# Side-chain swaps in a minibinder against ribonuclease VapC

The target was ribonuclease VapC from the Terrabacteria group.

Target sequence: MIYFDTSALVKLVCEEPETKALRAWMDERPTAGRATSSLARVELIRAVRHEGDAAIRLASMILVELDNVTMTFDLLDTAGALPFQLKSLDAIHLTSAMRFRGDLEAFVTYDRRLATAAHDAGLPVAAPA

Starting minibinder: MSRKYRRRQLAIFAAAPDLSPREFLEAFRELYREMKADPDSGFTPGQERFFEAMIAELERRLQ

Computed backbone of the complex, before any changes:
């Protein structure tokens, strides 16, 4: 399973310096499941909507293709307990990635604070570039 | 942190909806104790701080 936070998903919607490397890295892992938080339904759309309708449609297609981790009250309580100085949304991403029953192959983020916290929580962080 | 212990941590978090807060805390404590006793666990000082801080927060919530 590969988990993507919103900073990683933006690179799949919008061409950024890291986009080519990220797509190549994903293409090398075609059988890995791909997931994010249901929070991305808000975050990703709001992050790309200024790019126009084509970006919104692509973001919507990506969100349909990913497994979405539901934000249950129990998950939110766990996110609130995390000892890191993180934005609330980043704490939700980190907790969501920790909820997989199988092994997590990668936690993909380009946010440096979240990457450090994920590494300290024992997750395999990746930021292809 | 070795893959063995990461998988146990993920299993504990995945089981959280089926655990009481006290059961979740005890599972997390047990994992940490085993990792500290195992010279091949491979966890870093940052990961140690995470476990200690998480346990303290969960304890505070149960008081």
């Amino acid at each position: 399973m590969i988990y993507f936070d919103t900073s990683a998903l933006v690179k799949l919607v919008c061409e950024e310096p890291e986009t080519k490397a990220l797509r190549a890295w994903m293409d090398e892992r075609p059988t890995a499941g791909r997931a994010t938080s249901s929070l991305a339904r808000v975050e990703l759309i709001r992050a790309v909507r200024h790019e126009g309708d084509a970006a919104i449609r692509l973001a919507s297609m990506i969100l349909v293709e990913l497994d979405n981790v539901t934000m249950t009250f129990d998950l939110l309580d766990t996110a609130g307990a995390l000892p890191f100085q993180l934005k609330s949304l980043d704490a939700i991403h980190l907790t969501s990635a920790m909820r997989f029953r199988g092994d997590l192959e990668a936690f993909v983020t380009y946010d440096r604070r979240l990457a450090t916290a994920a590494h300290d929580a024992g997750l395999p962080v990746a930021a292809p570039a | 942190m070795s893959r063995k212990y990461r998988r146990r941590q993920l299993a504990i978090f995945a089981a959280a909806p089926d655990l009481s807060p006290r059961e979740f805390l005890e599972a997390f404590r047990e994992l940490y104790r085993e990792m500290k006793a195992d010279p091949d666990s491979g966890f870093t000082p940052g990961q140690e701080r995470f476990f200690e801080a998480m346990i303290a927060e969960l304890e505070r919530r149960l008081q």

Every structure and outcome here was computed, and none rested on a binding measurement.

## Arg7His

Arg7His, in the binder's first helix, came out far behind the starting design in the prediction. Arg7 had rested against the target's Asp103, whereas the histidine variant could not be placed reliably on the target. The old contact alone did not explain so large a setback. The starting design remained the reference.

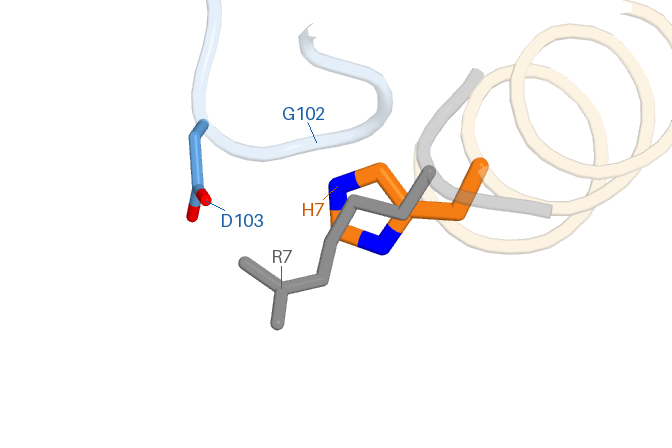
Arg7His beside target Gly102 and Asp103, with the old side chain gray, the new one orange and the target's residues blue. Each close-up shows one of several predicted models, with close polar atoms joined by dashes; the discussion ignores those that don't recur across predictions.

## Arg7Tyr and Leu10Trp

With Arg7Tyr and Leu10Trp together in helix 1, predicted affinity fell sharply. Arg7 had touched target Asp103, and Leu10 had nestled against target Met98, Asp103 and Leu104. No dependable complex emerged. The bulky aromatic rings may have crowded this patch, but neither swap could be blamed separately, and both were dropped.

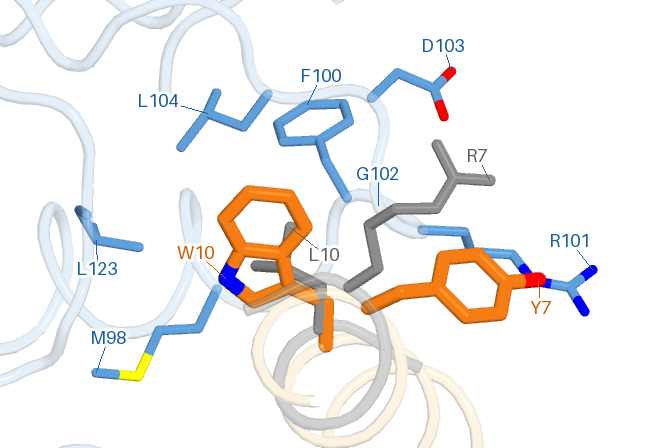
Arg7Tyr and Leu10Trp near target Met98, Phe100, Asp103 and Leu104.

## Leu10Met

The modelled interface improved with Leu10Met, which became the reference. Methionine kept leucine's contacts with target Met98 and Leu104 and exchanged Asp103 for Phe100. Its flexible, unbranched chain probably reached the nonpolar surface more easily. Nearby, binder Ala14 gained contact with target Arg99, while the backbone of binder Phe13 lost its hydrogen bond to that arginine.

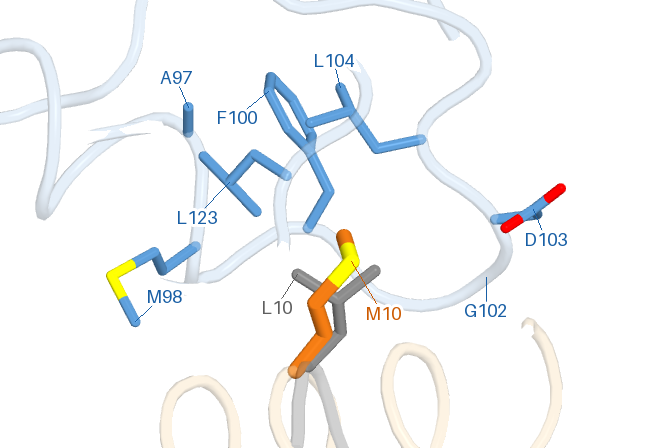
Leu10Met among target Met98, Phe100, Asp103 and Leu104.

## Met10His

Met10His underperformed badly in silico and was discarded. Histidine still touched target Met98 and Leu104 and hydrogen-bonded to the Met98 backbone, but it lost Phe100. Binder Arg6 let go of target Asp103 and Pro124, and binder Ala14 of target Arg99, although binder Arg61 gained a hydrogen bond to the target's Asp77 backbone. New hydrogen bonds apparently could not compensate for a rigid, polar ring in a greasy site.

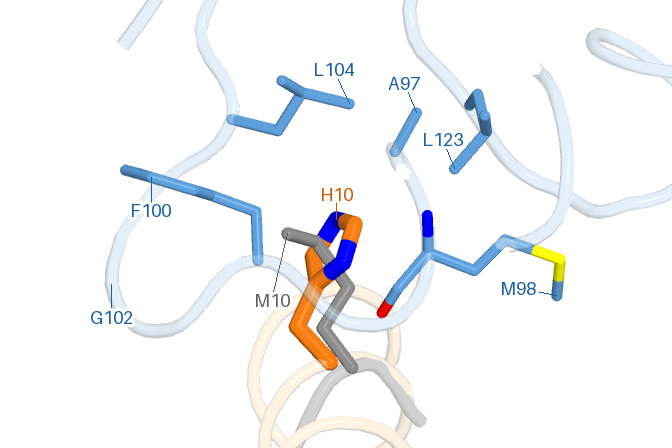
Met10His with target Met98, Phe100 and Leu104.

## Gln9Arg

Predicted affinity fell steeply with Gln9Arg in helix 1, so the reference stood. Glutamine had lain against target Met98 and hydrogen-bonded to the backbone of target Ala121. The variant had no trustworthy binding geometry, perhaps because a long, charged side chain was hard to accommodate beside those nonpolar residues.

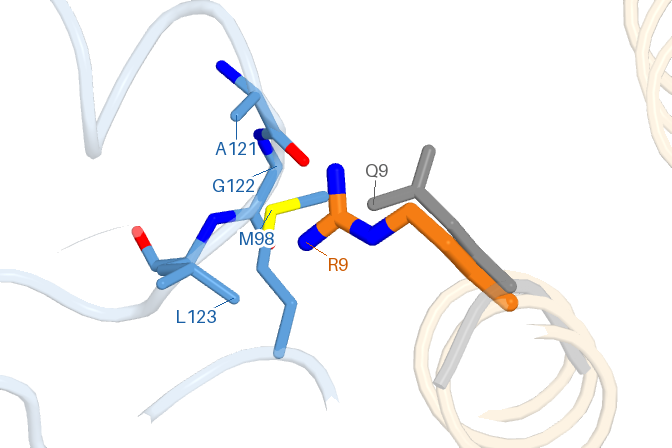
Gln9Arg, overlaid on the reference pose, near target Met98 and Ala121.

## Met54Ile

Met54Ile, in helix 3, made the modelled interface deteriorate severely and was not kept. Methionine had stretched across target Ala81, Leu82 and Pro83; with isoleucine, the binder's position became uncertain. Both residues are hydrophobic, so shape was the likelier cause: isoleucine is shorter and branches close to the backbone.

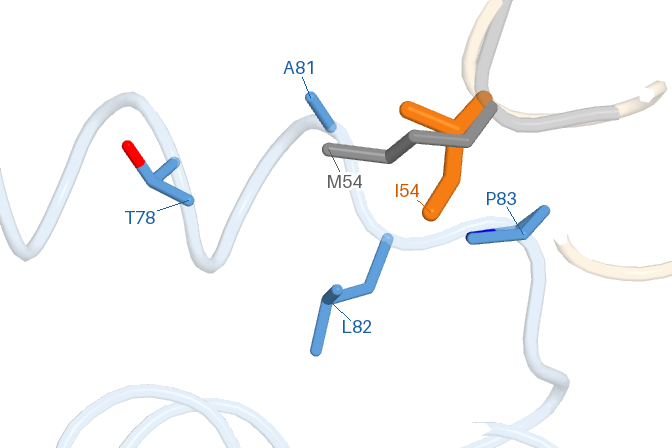
Met54Ile, superimposed on the reference pose, beside target Ala81, Leu82 and Pro83.

## Met10Ile and Arg61Ala

The variant combining Met10Ile and Arg61Ala finished far behind in the prediction and was set aside. Met10 had contacted target Met98, Phe100 and Leu104. Arg61, in helix 3, had touched target Ala81 and hydrogen-bonded to the Gly80 backbone. No convincing arrangement replaced these contacts. Branching at position 10, lost reach at position 61, or both could have been responsible.

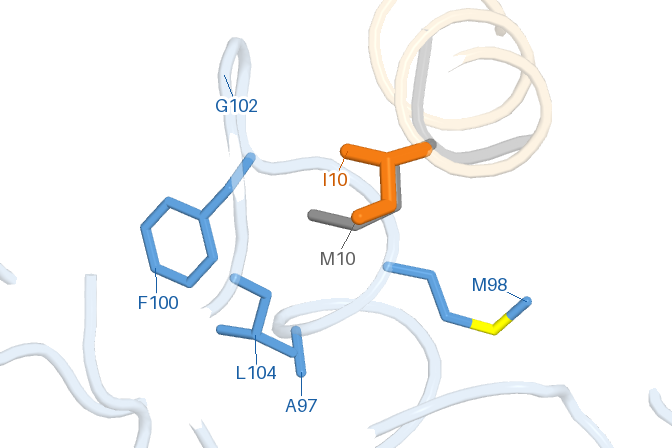
Met10Ile, laid onto the reference pose, among target Met98, Phe100 and Leu104.

## Ala14Leu and Gly46Glu

Ala14Leu with Gly46Glu greatly underperformed the reference in silico, and neither was retained. Ala14, in helix 1, had sat against target Arg99 and Arg101, while Gly46, in helix 3, had only grazed target Asp120. The variant found no well-defined placement. Leucine may have been too large, or glutamate may have repelled the aspartate; the paired swaps left this open.

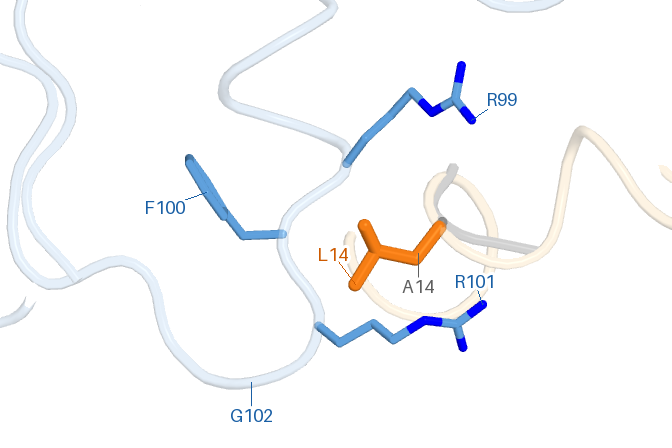
Ala14Leu, overlaid on the reference pose, next to target Arg99 and Arg101.

## Ala16Phe and Gln47Glu

A large fall in predicted affinity followed Ala16Phe and Gln47Glu, leaving the reference unchanged. Ala16, in helix 1, had made no persistent target contact. Gln47, in helix 3, had hydrogen-bonded to the backbone of target His119 and leaned on Asp120. The new complex was too uncertain to read. Glutamate lacks glutamine's amide donor and would bring negative charge beside an aspartate, a plausible cost, though the phenylalanine could also have contributed.

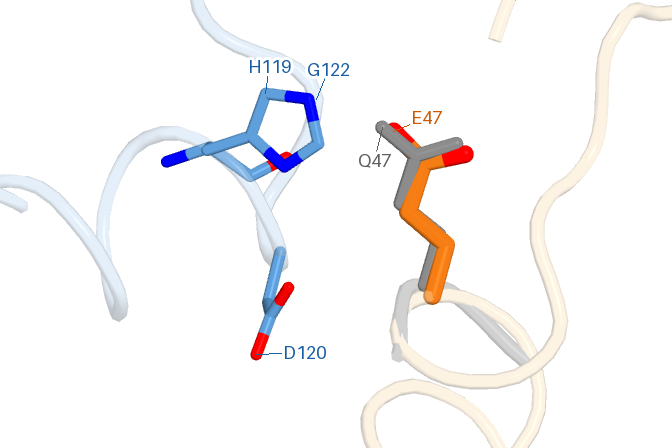
Gln47Glu, superimposed on the reference pose, by target His119, Asp120 and Gly122.

## Arg6Thr

The modelled interface deteriorated greatly with Arg6Thr in helix 1, and arginine stayed. It had formed a salt bridge with target Asp103 while lying against Gly122 and Pro124. The threonine variant gave no reliable pose, probably because such a short side chain could not span those two target loops.

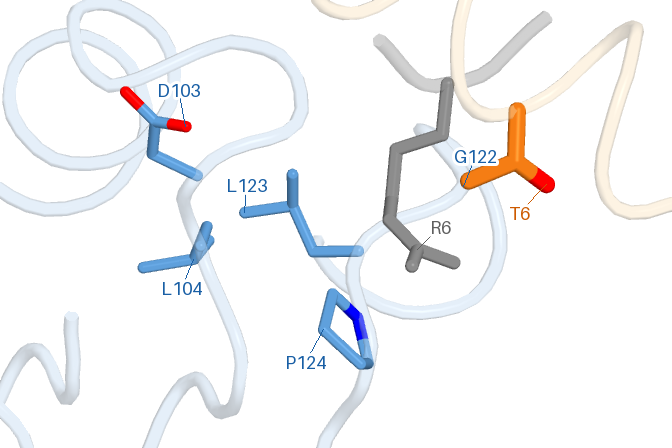
Arg6Thr with target Asp103, Gly122 and Pro124.

## Arg7Gln and Phe13Gln

Together, Arg7Gln and Phe13Gln left the variant far behind in the prediction, and it was dropped. Arg7 had contacted target Asp103, and Phe13, further along helix 1, had covered target Thr78, Met98 and Arg99. Neither glutamine could be located with confidence. Losing the broad aromatic surface was a reasonable explanation, but that swap was never tested alone.

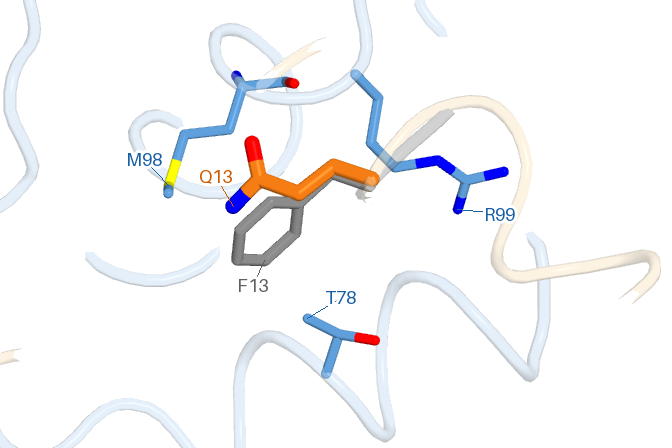
Phe13Gln, laid onto the reference pose, against target Thr78, Met98 and Arg99.

## Arg6Glu

With Arg6Glu, predicted affinity fell far below that of the reference, which was retained. Arginine's salt bridge to target Asp103 and its contacts with Gly122 and Pro124 gave way to an unresolved complex. Glutamate shortened the side chain and reversed its charge, presumably sacrificing packing while repelling the aspartate.

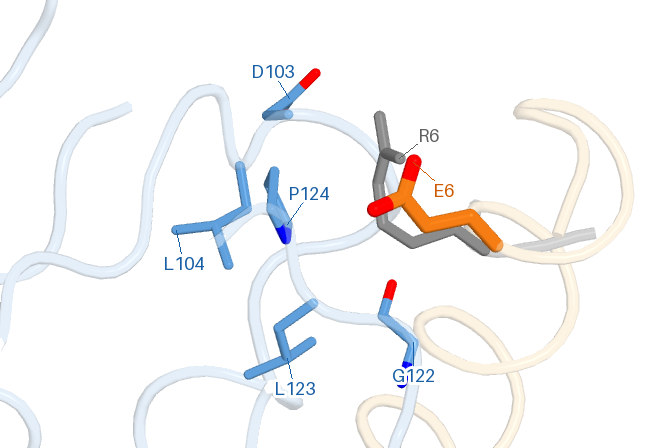
Arg6Glu near target Asp103, Gly122 and Pro124.

## Arg3Lys

Arg3Lys, early in helix 1, came out about level in the prediction and was not adopted. Arg3 had formed a salt bridge with target Asp103, but lysine held no lasting contact, and binder Arg6 lost its own bridge to Asp103 too. These charge pairs therefore seemed dispensable here, suggesting that Arg6 mattered more for its reach and packing.

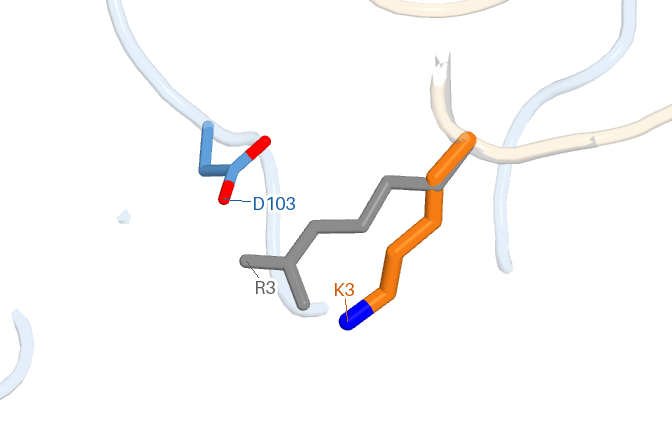
Arg3Lys beside target Asp103.

## Gln9Leu and Ala16Val

Gln9Leu with Ala16Val outperformed the reference in silico, and both swaps were carried forward. Leucine stayed against target Met98 but gave up the hydrogen bond to the Ala121 backbone. Valine brushed target Asp74 and Thr78, where alanine had made no regular contact, and binder Arg61 gained a hydrogen bond to the target's Asp77 backbone. A nonpolar neighbour may have suited target Met98 better, although the gain could not be assigned to either swap.

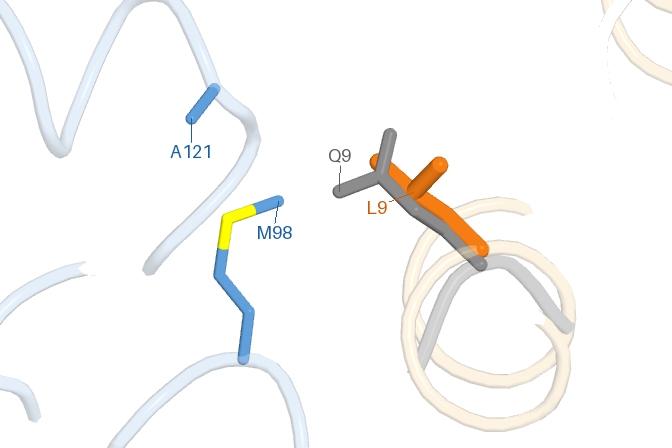
Gln9Leu next to target Met98 and Ala121.

## Met10Leu

Predicted affinity fell when Met10Leu restored the original residue, so methionine was kept. Leucine held target Met98 and Leu104 but missed Phe100 and Leu123, which methionine reached in this reference. Binder Arg6 lost contact with target Gly122, and binder Phe13 traded its packing against target Arg99 for a hydrogen bond from its own backbone. The reversal supported the idea that methionine's longer reach was useful.

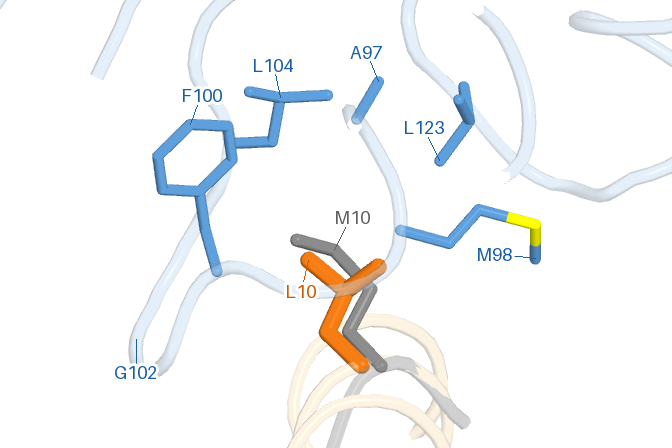
Met10Leu among target Met98, Phe100, Leu104 and Leu123.

## Leu9Met

Leu9Met came out ahead in the prediction and became the reference. Leucine had touched only target Met98, whereas methionine also lay against Ala121. A slender, uncharged chain seemed able to bridge these nonpolar residues, returning through packing to the alanine that the original glutamine had reached by a hydrogen bond.

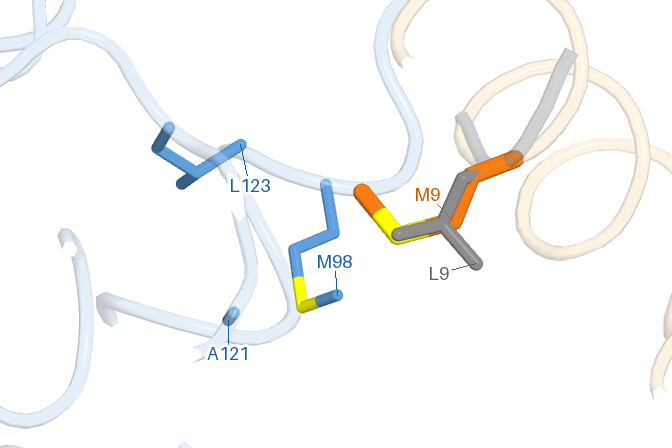
Leu9Met with target Met98, Ala121 and Leu123.

## Arg7His alongside Met9, Met10 and Val16

On this reference, Arg7His left predicted affinity essentially unchanged and was not taken forward. Arginine had only skimmed target Asp103, while histidine rested against it and formed a hydrogen bond. Binder Met10 gained contact with target Leu123, and the backbone of binder Ala14 hydrogen-bonded to target Arg101, without net benefit. The same swap had been very costly in the starting design, so the intervening changes may have made the interface more tolerant.

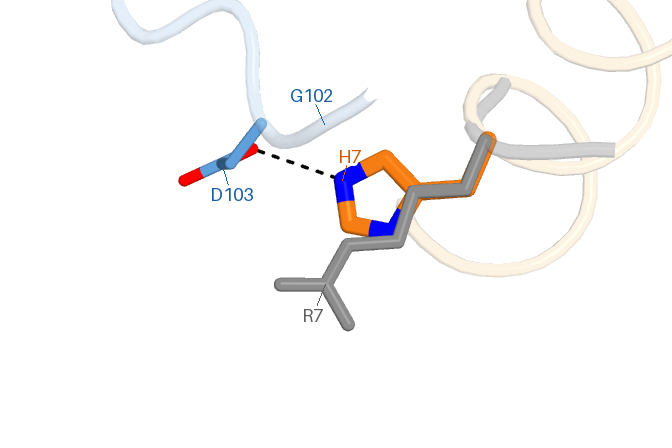
Arg7His near target Gly102 and Asp103.

## Arg6His and Gly46Ala

Under Arg6His and Gly46Ala, the modelled interface deteriorated sharply, and both were rejected. Arg6 had paired with target Asp103 and extended along Gly122, Leu123 and Pro124; histidine managed only a hydrogen bond to the Gly122 backbone. Ala46 met target Asp120 more fully than glycine had, but binder Gln47 lost its hydrogen bond to the target's His119 backbone. Lost reach fitted the other swaps at position 6, though the added methyl group at 46 may also have disturbed its neighbour.

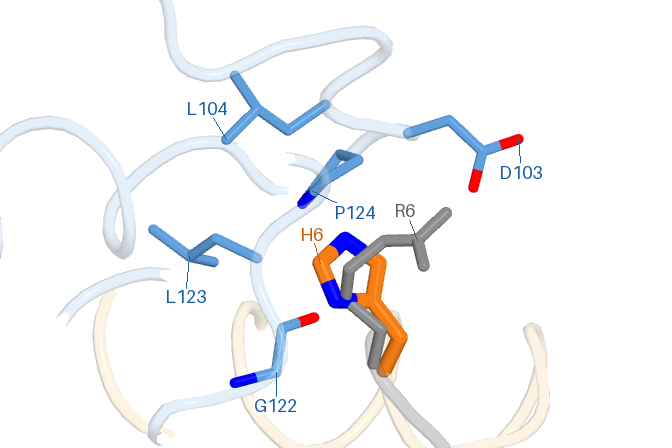
Arg6His beside target Asp103, Gly122, Leu123 and Pro124.

## The design with Gln9Met, Leu10Met and Ala16Val

The best design overall carried Gln9Met, Leu10Met and Ala16Val. It came out far ahead of the start in the prediction, with a confidently modelled interface.

Final sequence: MSRKYRRRMMAIFAAVPDLSPREFLEAFRELYREMKADPDSGFTPGQERFFEAMIAELERRLQ

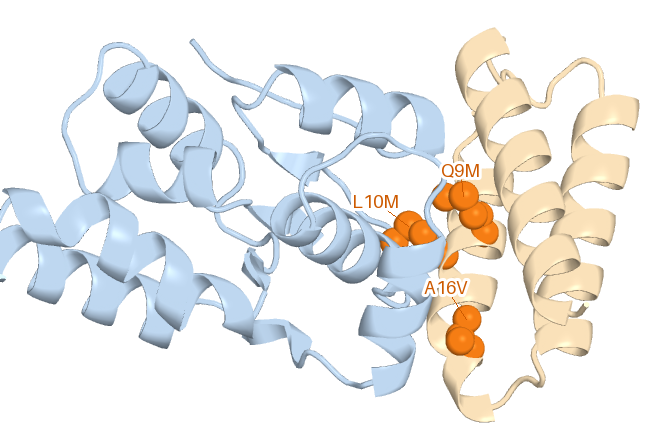
The whole final complex, with the target pale blue, the binder pale orange and the side chains from Gln9Met, Leu10Met and Ala16Val as orange spheres.

## What the predictions favored against VapC

In binder helix 1, the predictions favored flexible, nonpolar side chains around target Met98. Methionine did best among the residues tried at positions 9 and 10, reaching target Ala121 and Phe100 respectively. Position 6 favored a long arginine lying along the target's Gly122 to Pro124 loop, while position 3 tolerated lysine and position 7 depended on its surroundings. Aromatic Phe13 and small Ala14 met target Arg99, though both were changed only in paired swaps, as was position 16.

In helix 3, the favored binder kept unbranched Met54 against target Ala81 to Pro83, with Gln47 and Arg61 hydrogen-bonding to the target's backbone; the evidence for these last two also came from pairs. Binder Phe50 lay across target Pro83, Phe84, Met98, Asp120 and Ala121, but was never varied.

The predictions argued most directly against shorter or acidic residues at binder position 6, arginine at 9, histidine or, less strongly, leucine at 10, and isoleucine at 54. Extra bulk at 10 or 14 and glutamate near target Asp120 were suspect but never isolated. Overall, well-fitted nonpolar packing appeared to do more for predicted affinity than additional hydrogen bonds or salt bridges.